Minibinder variants against coiled-coil-helix-coiled-coil-helix domain-containing protein 7

The target was coiled-coil-helix-coiled-coil-helix domain-containing protein 7 from Neoptera.

Target sequence: MAKNGDSNPCLQEQKISLKCLQEHFGDKTKCDPQIENYKDCKTFWYNICKERKANNIKPVLPPLEERIKIKKEYLSSH

Starting binder: MLKKILKELKKKRKEIVKDFFGDNPFVDEKKLTGILIKFMAVLVRKIVADAMGEDPKEPDKLSKKDRKLIKEVNKIEEKLLKEAVKEYLAQ

Modelled complex:
């Protein structure tokens, strides 16, 4: 069971990866897209938190409403 | 053989801990560990069944001996997974 997303910005990607691995008995080669998506999600938010920590911005992990805006702007710019 | 089963489980345990805890400051250690314990139970069944030439997707067809072995290995793996998570996070 996973949190509602307040403290884990990659909760859905985590669930998808674990479900795929469970269905394929841990064969990562059949779940590469799901695992890569989870890793990309972690890297994205890690970098945002790293920048905020370096600039003494609190909270280090943005609240959910701000995370939605940050992700939306990133996707529209890239 | 038990040695081979345990060696493969150790490899899978290390991979999963790295994949799911690596570079992830947001994860609730206790909750994710609990989920991974359940997932490792699936892997234990697969690895034991494969070693015995049985179908891991058919748990009712596993022999009584193999079901007992799976139960014992799961008990060991739960402890080892908890330790592996703590070690990974402490580095």
């Amino acid at each position: 069971m996973a949190k509602n997303g307040d403290s884990n910005p990659c909760l859905q990607e985590q669930k998808i990866s674990l479900k795929c691995l469970q269905e394929h008995f841990g064969d990562k080669t059949k779940c590469d897209p799901q695992i890569e998506n989870y890793k990309d999600c972690k890297t994205f938010w890690y970098n945002i938190c790293k920048e905020r920590k370096a600039n003494n911005i609190k909270p280090v992990l943005p609240p959910l409403e701000e995370r939605i805006k940050i992700k939306k702007e990133y996707l529209s710019s890239h | 053989m038990l040695k081979k089963i345990l060696k493969e489980l150790k490899k899978k345990r290390k991979e999963i801990v790295k994949d799911f805890f690596g570079d992830n400051p947001f994860v609730d250690e206790k909750k994710l560990t609990g989920i991974l314990i359940k997932f490792m139970a699936v892997l234990v069944r697969k690895i034991v069944a494969d070693a015995m030439g049985e179908d891991p997707k058919e748990p009712d067809k596993l022999s009584k001996k193999d079901r007992k072995l799976i139960k014992e290995v799961n008990k060991i793996e739960e402890k080892l997974l908890k330790e592996a998570v703590k070690e990974y996070l402490a580095q």

All structures and changes in binding described here were computed, and none was measured.

1. The first design changed the binder from F to H at position 20, K to E at position 57 and P to E at position 59, and it underperformed the start in silico. It put a smaller, more polar ring in helix 1 and two acids in a loop. Neither sequence could be placed reliably on the target, so contacts offered no explanation. The start remained the incumbent.

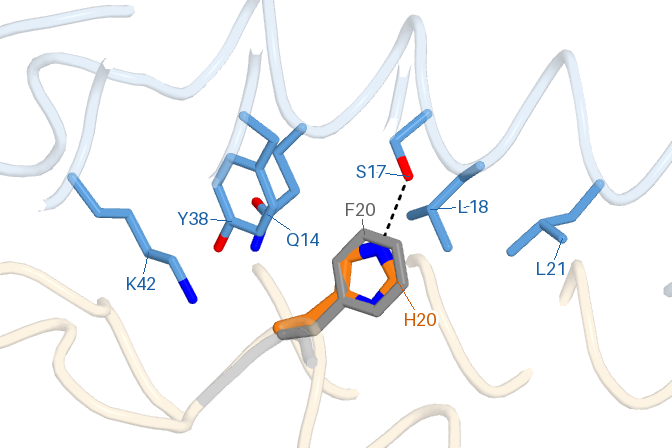
F to H at binder position 20, with the old side chain gray, the new one orange and target residues Q14, S17, L18, L21, Y38 and K42 blue. The close-ups each come from a single predicted structure, whose polar contacts are dashed; the discussion ignores those that don't recur across predictions.

2. Mutating V to L at position 42 and L to F at position 43 gave a design that underperformed the incumbent in silico. Both helix 2 side chains stayed hydrophobic and grew, but the added bulk brought no dependable binding mode.

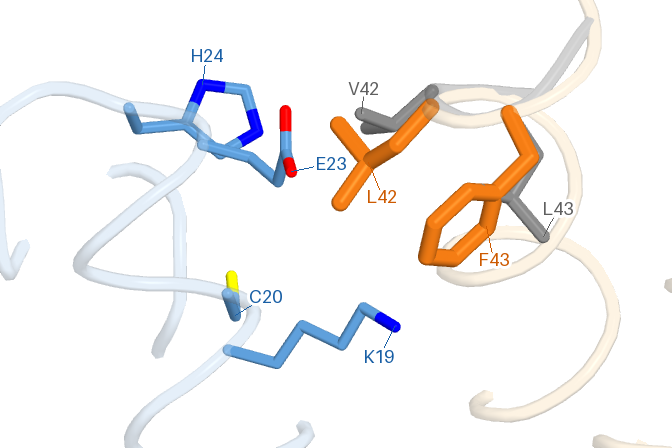
V to L at position 42 and L to F at position 43 near target K19, C20, E23 and H24, with the old binder overlaid on the new pose.

3. With L to H at position 43 and K to L at position 57, the binder underperformed in silico. Helix 2 became more polar while the loop traded a positive charge for a hydrophobic group, and the placement stayed uncertain.

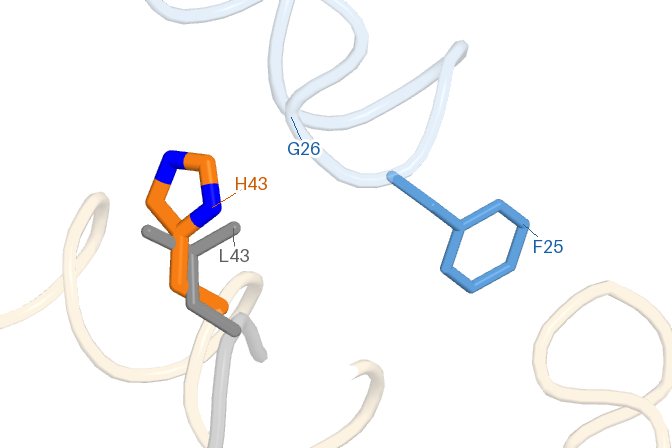
L to H at position 43, with target F25 and G26.

4. Three loop mutations, G to D at position 22, D to Y at position 28 and K to I at position 57, together underperformed in silico. Replacing glycine restricts the backbone, but without a trustworthy complex that effect could not be separated from the changes in charge and size.

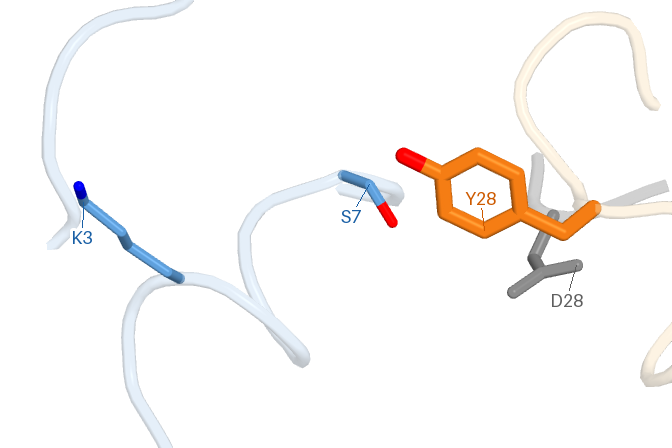
D to Y at position 28, with target K3 and S7.

5. The pairing of F to D at position 20 with N to Q at position 24 underperformed the incumbent in silico. An acid replaced the aromatic ring in helix 1, and a loop amide grew by one carbon. The interface remained undefined.

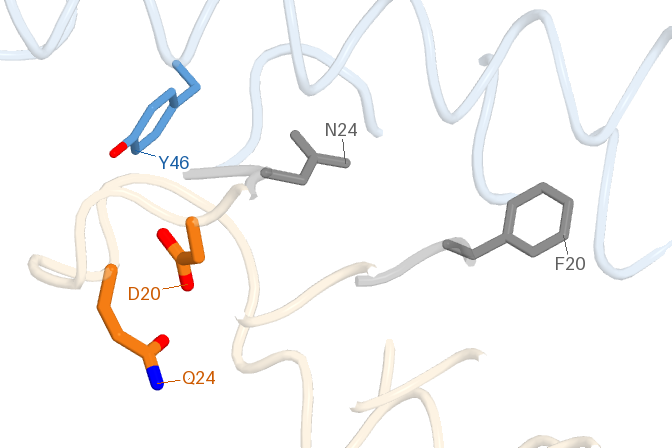
F to D at position 20 and N to Q at position 24 near target Y46, with the old binder overlaid on the new pose.

6. Next came E to Q at position 15 and N to V at position 24, which underperformed in silico. Helix 1 lost a negative charge and the loop lost a side chain capable of hydrogen bonding, though no target partners could be assigned to either.

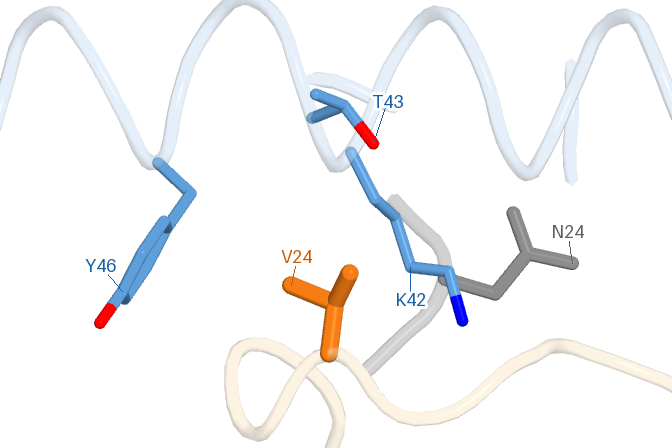
N to V at position 24 near target K42, T43 and Y46, with the old binder superposed on the new pose.

7. A design carrying K to Y at position 12 and D to R at position 19 underperformed in silico. Both mutations lay in helix 1, one removing a charge and the other reversing one. The modelled complex was too uncertain to show which mattered.

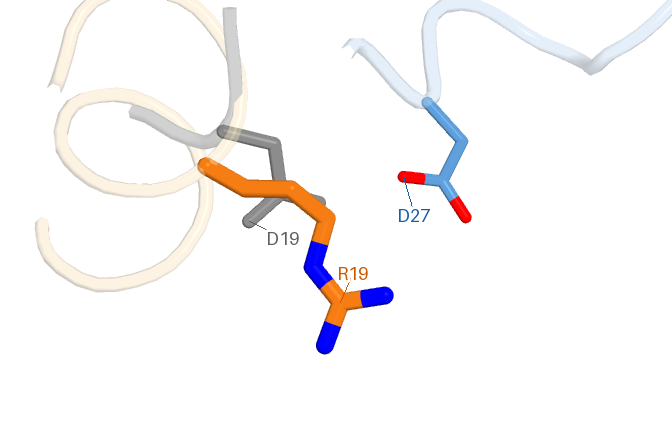
D to R at position 19 near target D27, with the old binder superposed on the new pose.

8. Changing F to I at position 26, V to D at position 27 and D to W at position 28 made the binder underperform in silico. This rearranged the aromatic, aliphatic and acidic groups along one loop without settling the binder on a site.

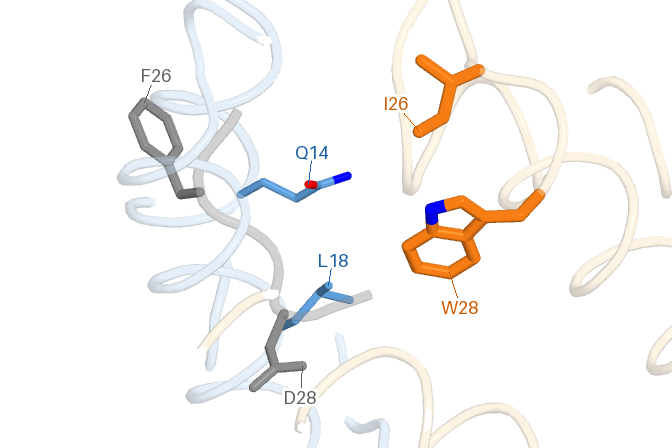
F to I at position 26 and D to W at position 28 near target Q14 and L18, with the old binder overlaid on the new pose.

9. The combination of I to K at position 35 and L to N at position 36 underperformed in silico. Two hydrophobic neighbors in helix 2 became polar. Asparagine tends to weaken helices, which may have contributed, but there were no reliable contacts to examine.

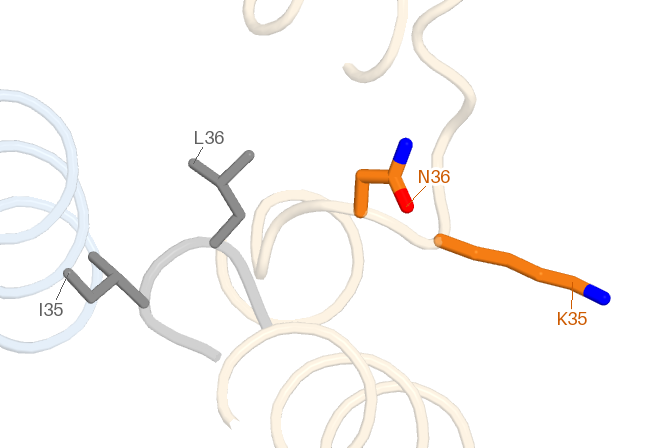
I to K at position 35 and L to N at position 36, with the old binder overlaid on the new pose and no target residue near enough to draw.

10. With D to F at position 19, F to W at position 26 and R to W at position 45, the design underperformed the incumbent in silico. Large aromatics in helix 1, a loop and helix 2 did not anchor it in any clear orientation.

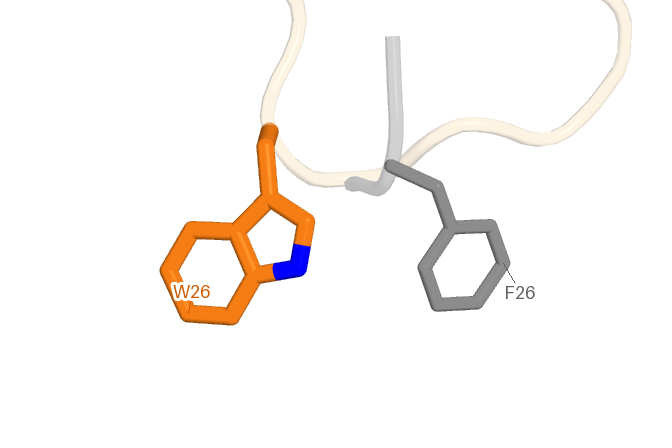
F to W at position 26, with the old binder superposed on the new pose and no target residue within drawing range.

11. Mutating D to E at position 28 and K to L at position 46 led to underperformance in silico. A loop acid lengthened and helix 2 lost a positive charge, while the binding geometry stayed unresolved.

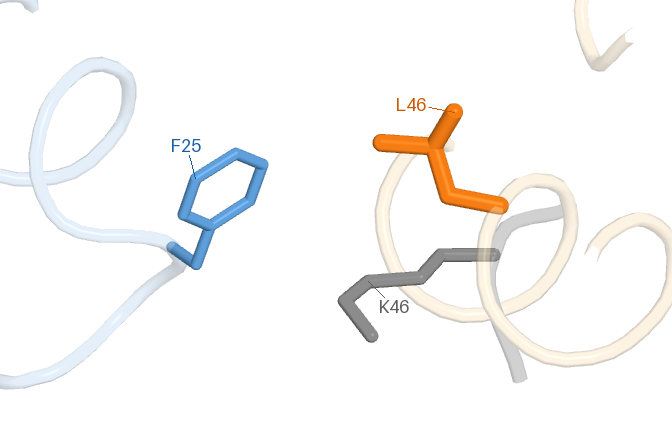
K to L at position 46 near target F25, with the old binder overlaid on the new pose.

12. The design with F to A at position 20, F to L at position 26 and K to H at position 46 underperformed in silico. It removed phenyl rings from helix 1 and a loop and put an imidazole in helix 2. No credible interface emerged, and the start was still the incumbent.

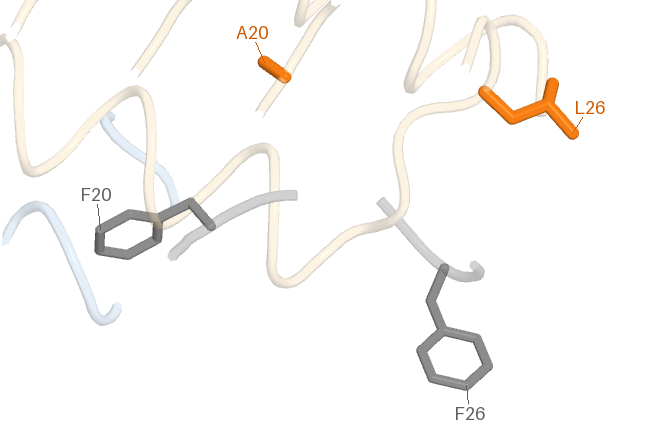
F to A at position 20 and F to L at position 26, with the old binder superposed on the new pose and no target residue near enough to draw.

13. The design with F to Q at position 20, I to Q at position 35 and F to L at position 39 outperformed the incumbent in silico by a wide margin and replaced it. The binder now had a defined position on the target. Its Q20 in helix 1 and Q35 in helix 2 both rested against target L18, while its L39, also in helix 2, met target L21 and Q22. Glutamine can lay its methylenes against a leucine while leaving its amide free for polar partners, and the smaller residues at 20 and 39 may have fitted the target helix better than rigid rings. The mutations arrived together, so none could be credited alone.

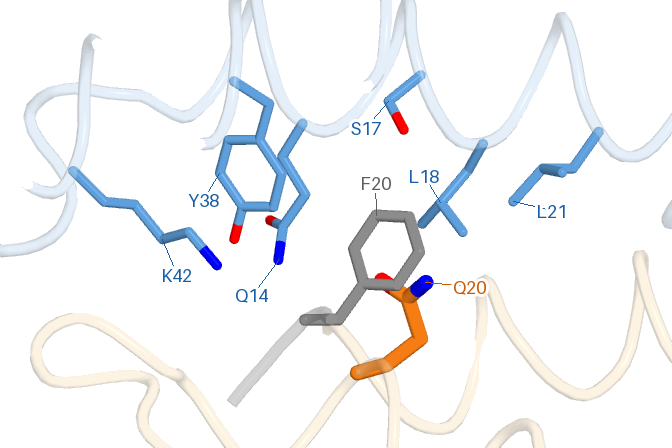
F to Q at position 20, with target Q14, S17, L18, L21, Y38 and K42.

14. Adding D to G at position 23 and L to I at position 43 gave a design that outperformed the incumbent in silico, and both mutations were carried forward. Loop position 23 only grazed target K42 before and after. In helix 2, L43 had lain against target F25, whereas I43 sat against target G26. Elsewhere, binder E15 lost its salt bridge to target K28, and binder F26 lost contact with target N8. The contacts did not readily explain the gain. Possibly glycine relaxed the loop, or isoleucine suited the exposed backbone at target G26.

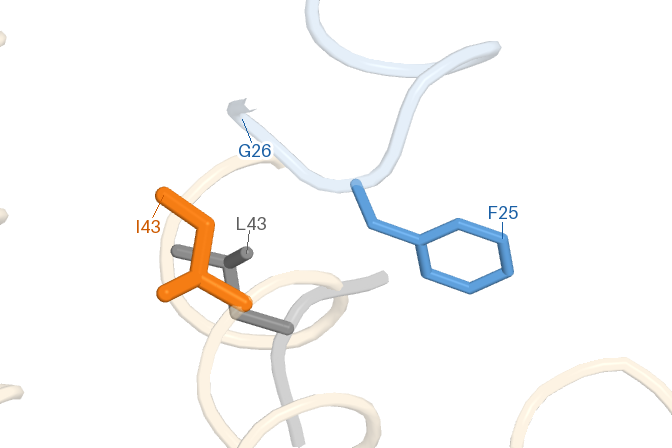
L to I at position 43, with target F25 and G26.

15. Changing E to D at position 15, L to V at position 36 and P to L at position 56 left the design about level with the incumbent in silico, and it was not kept. In helix 1, E15 had still leaned on target K28, but the shorter D15 had no consistent partner. Position 36 in helix 2 only brushed target L18 with either side chain, and L56 covered target F25 from its loop as proline had. Binder F26 regained its contact with target N8. These small changes may have cancelled out, or each may have mattered little.

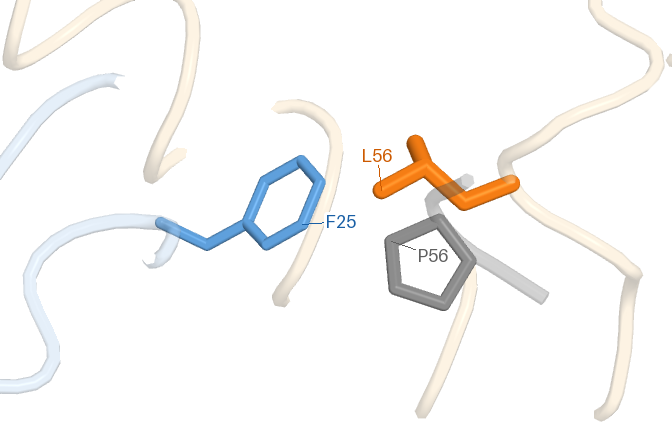
P to L at position 56, with target F25.

16. With G to Y at position 23, K to Q at position 31 and Q to V at position 35, the binder underperformed the incumbent in silico. Despite its size, Y23 in the loop only skimmed target K42, as glycine had. In helix 2, K31 had sat near the similarly charged target K15, and Q31 removed that pairing without finding a lasting contact. V35 kept the packing against target L18. Binder N24, however, lost its hydrogen bond to target N8. Replacing the adjacent glycine may have distorted the loop and outweighed any relief of repulsion, although the mutations were not tested separately.

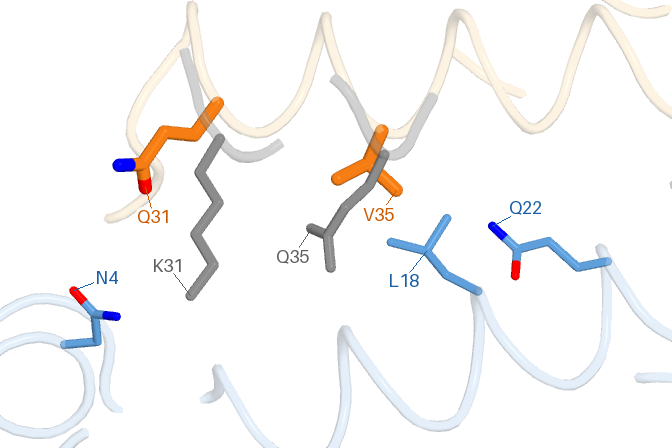
Q to V at position 35 and K to Q at position 31, with target N4, L18 and Q22.

The best overall was design 14, which far outperformed the start in silico and had a confidently predicted interface. It differed from the start by Q20, G23, Q35, L39 and I43.

Final binder: MLKKILKELKKKRKEIVKDQFGGNPFVDEKKLTGQLIKLMAVIVRKIVADAMGEDPKEPDKLSKKDRKLIKEVNKIEEKLLKEAVKEYLAQ

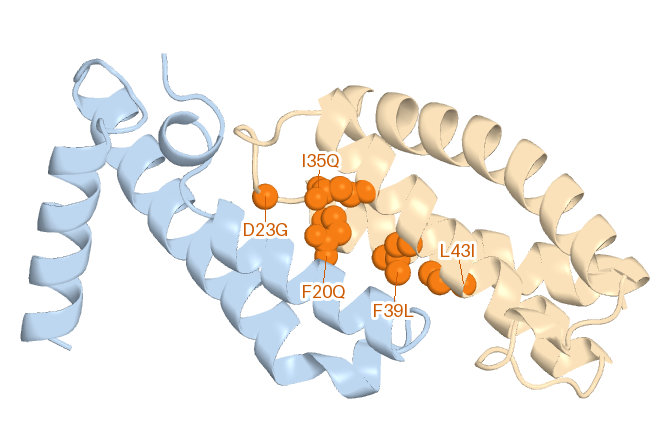
The whole final complex, with the target pale blue, the binder pale orange and the side chains that differ from the start as orange spheres.

Against this target, the predictions favored medium-sized, uncharged side chains facing the helix that carries target L18, L21 and Q22. The preferred set was glutamine at binder positions 20 and 35 with leucine at 39. In the final model, binder Q20 also hydrogen bonded to target S17 and made a backbone hydrogen bond with target Y38, while binder L32 lay against target Q14. Around target F25, the predictions favored nonpolar surface, supplied by binder V42, P56 and presumably the aliphatic stems of K46 and K57, with binder I43 next door on target G26.

Polar contacts flanked this packing. Binder K12 hydrogen bonded to the backbone of target G26, binder D19 formed a salt bridge with target K28, and binder D19 and G22 made backbone hydrogen bonds with target K42. The favored binder loop had glycine at 23, an asparagine at 24 bonding to target N8 and Y38, and a phenylalanine at 26 against target P9, C49 and L61.

Binder positions 15, 36 and 56 tolerated the one combination tried on the best design. The predictions argued against keeping the bulky F20, I35 and F39 set, and against pairing a large residue at 23 with Q31 and V35. The losses in designs 1 to 12 say little about individual positions, since each combined several mutations on a binder with no defined interface.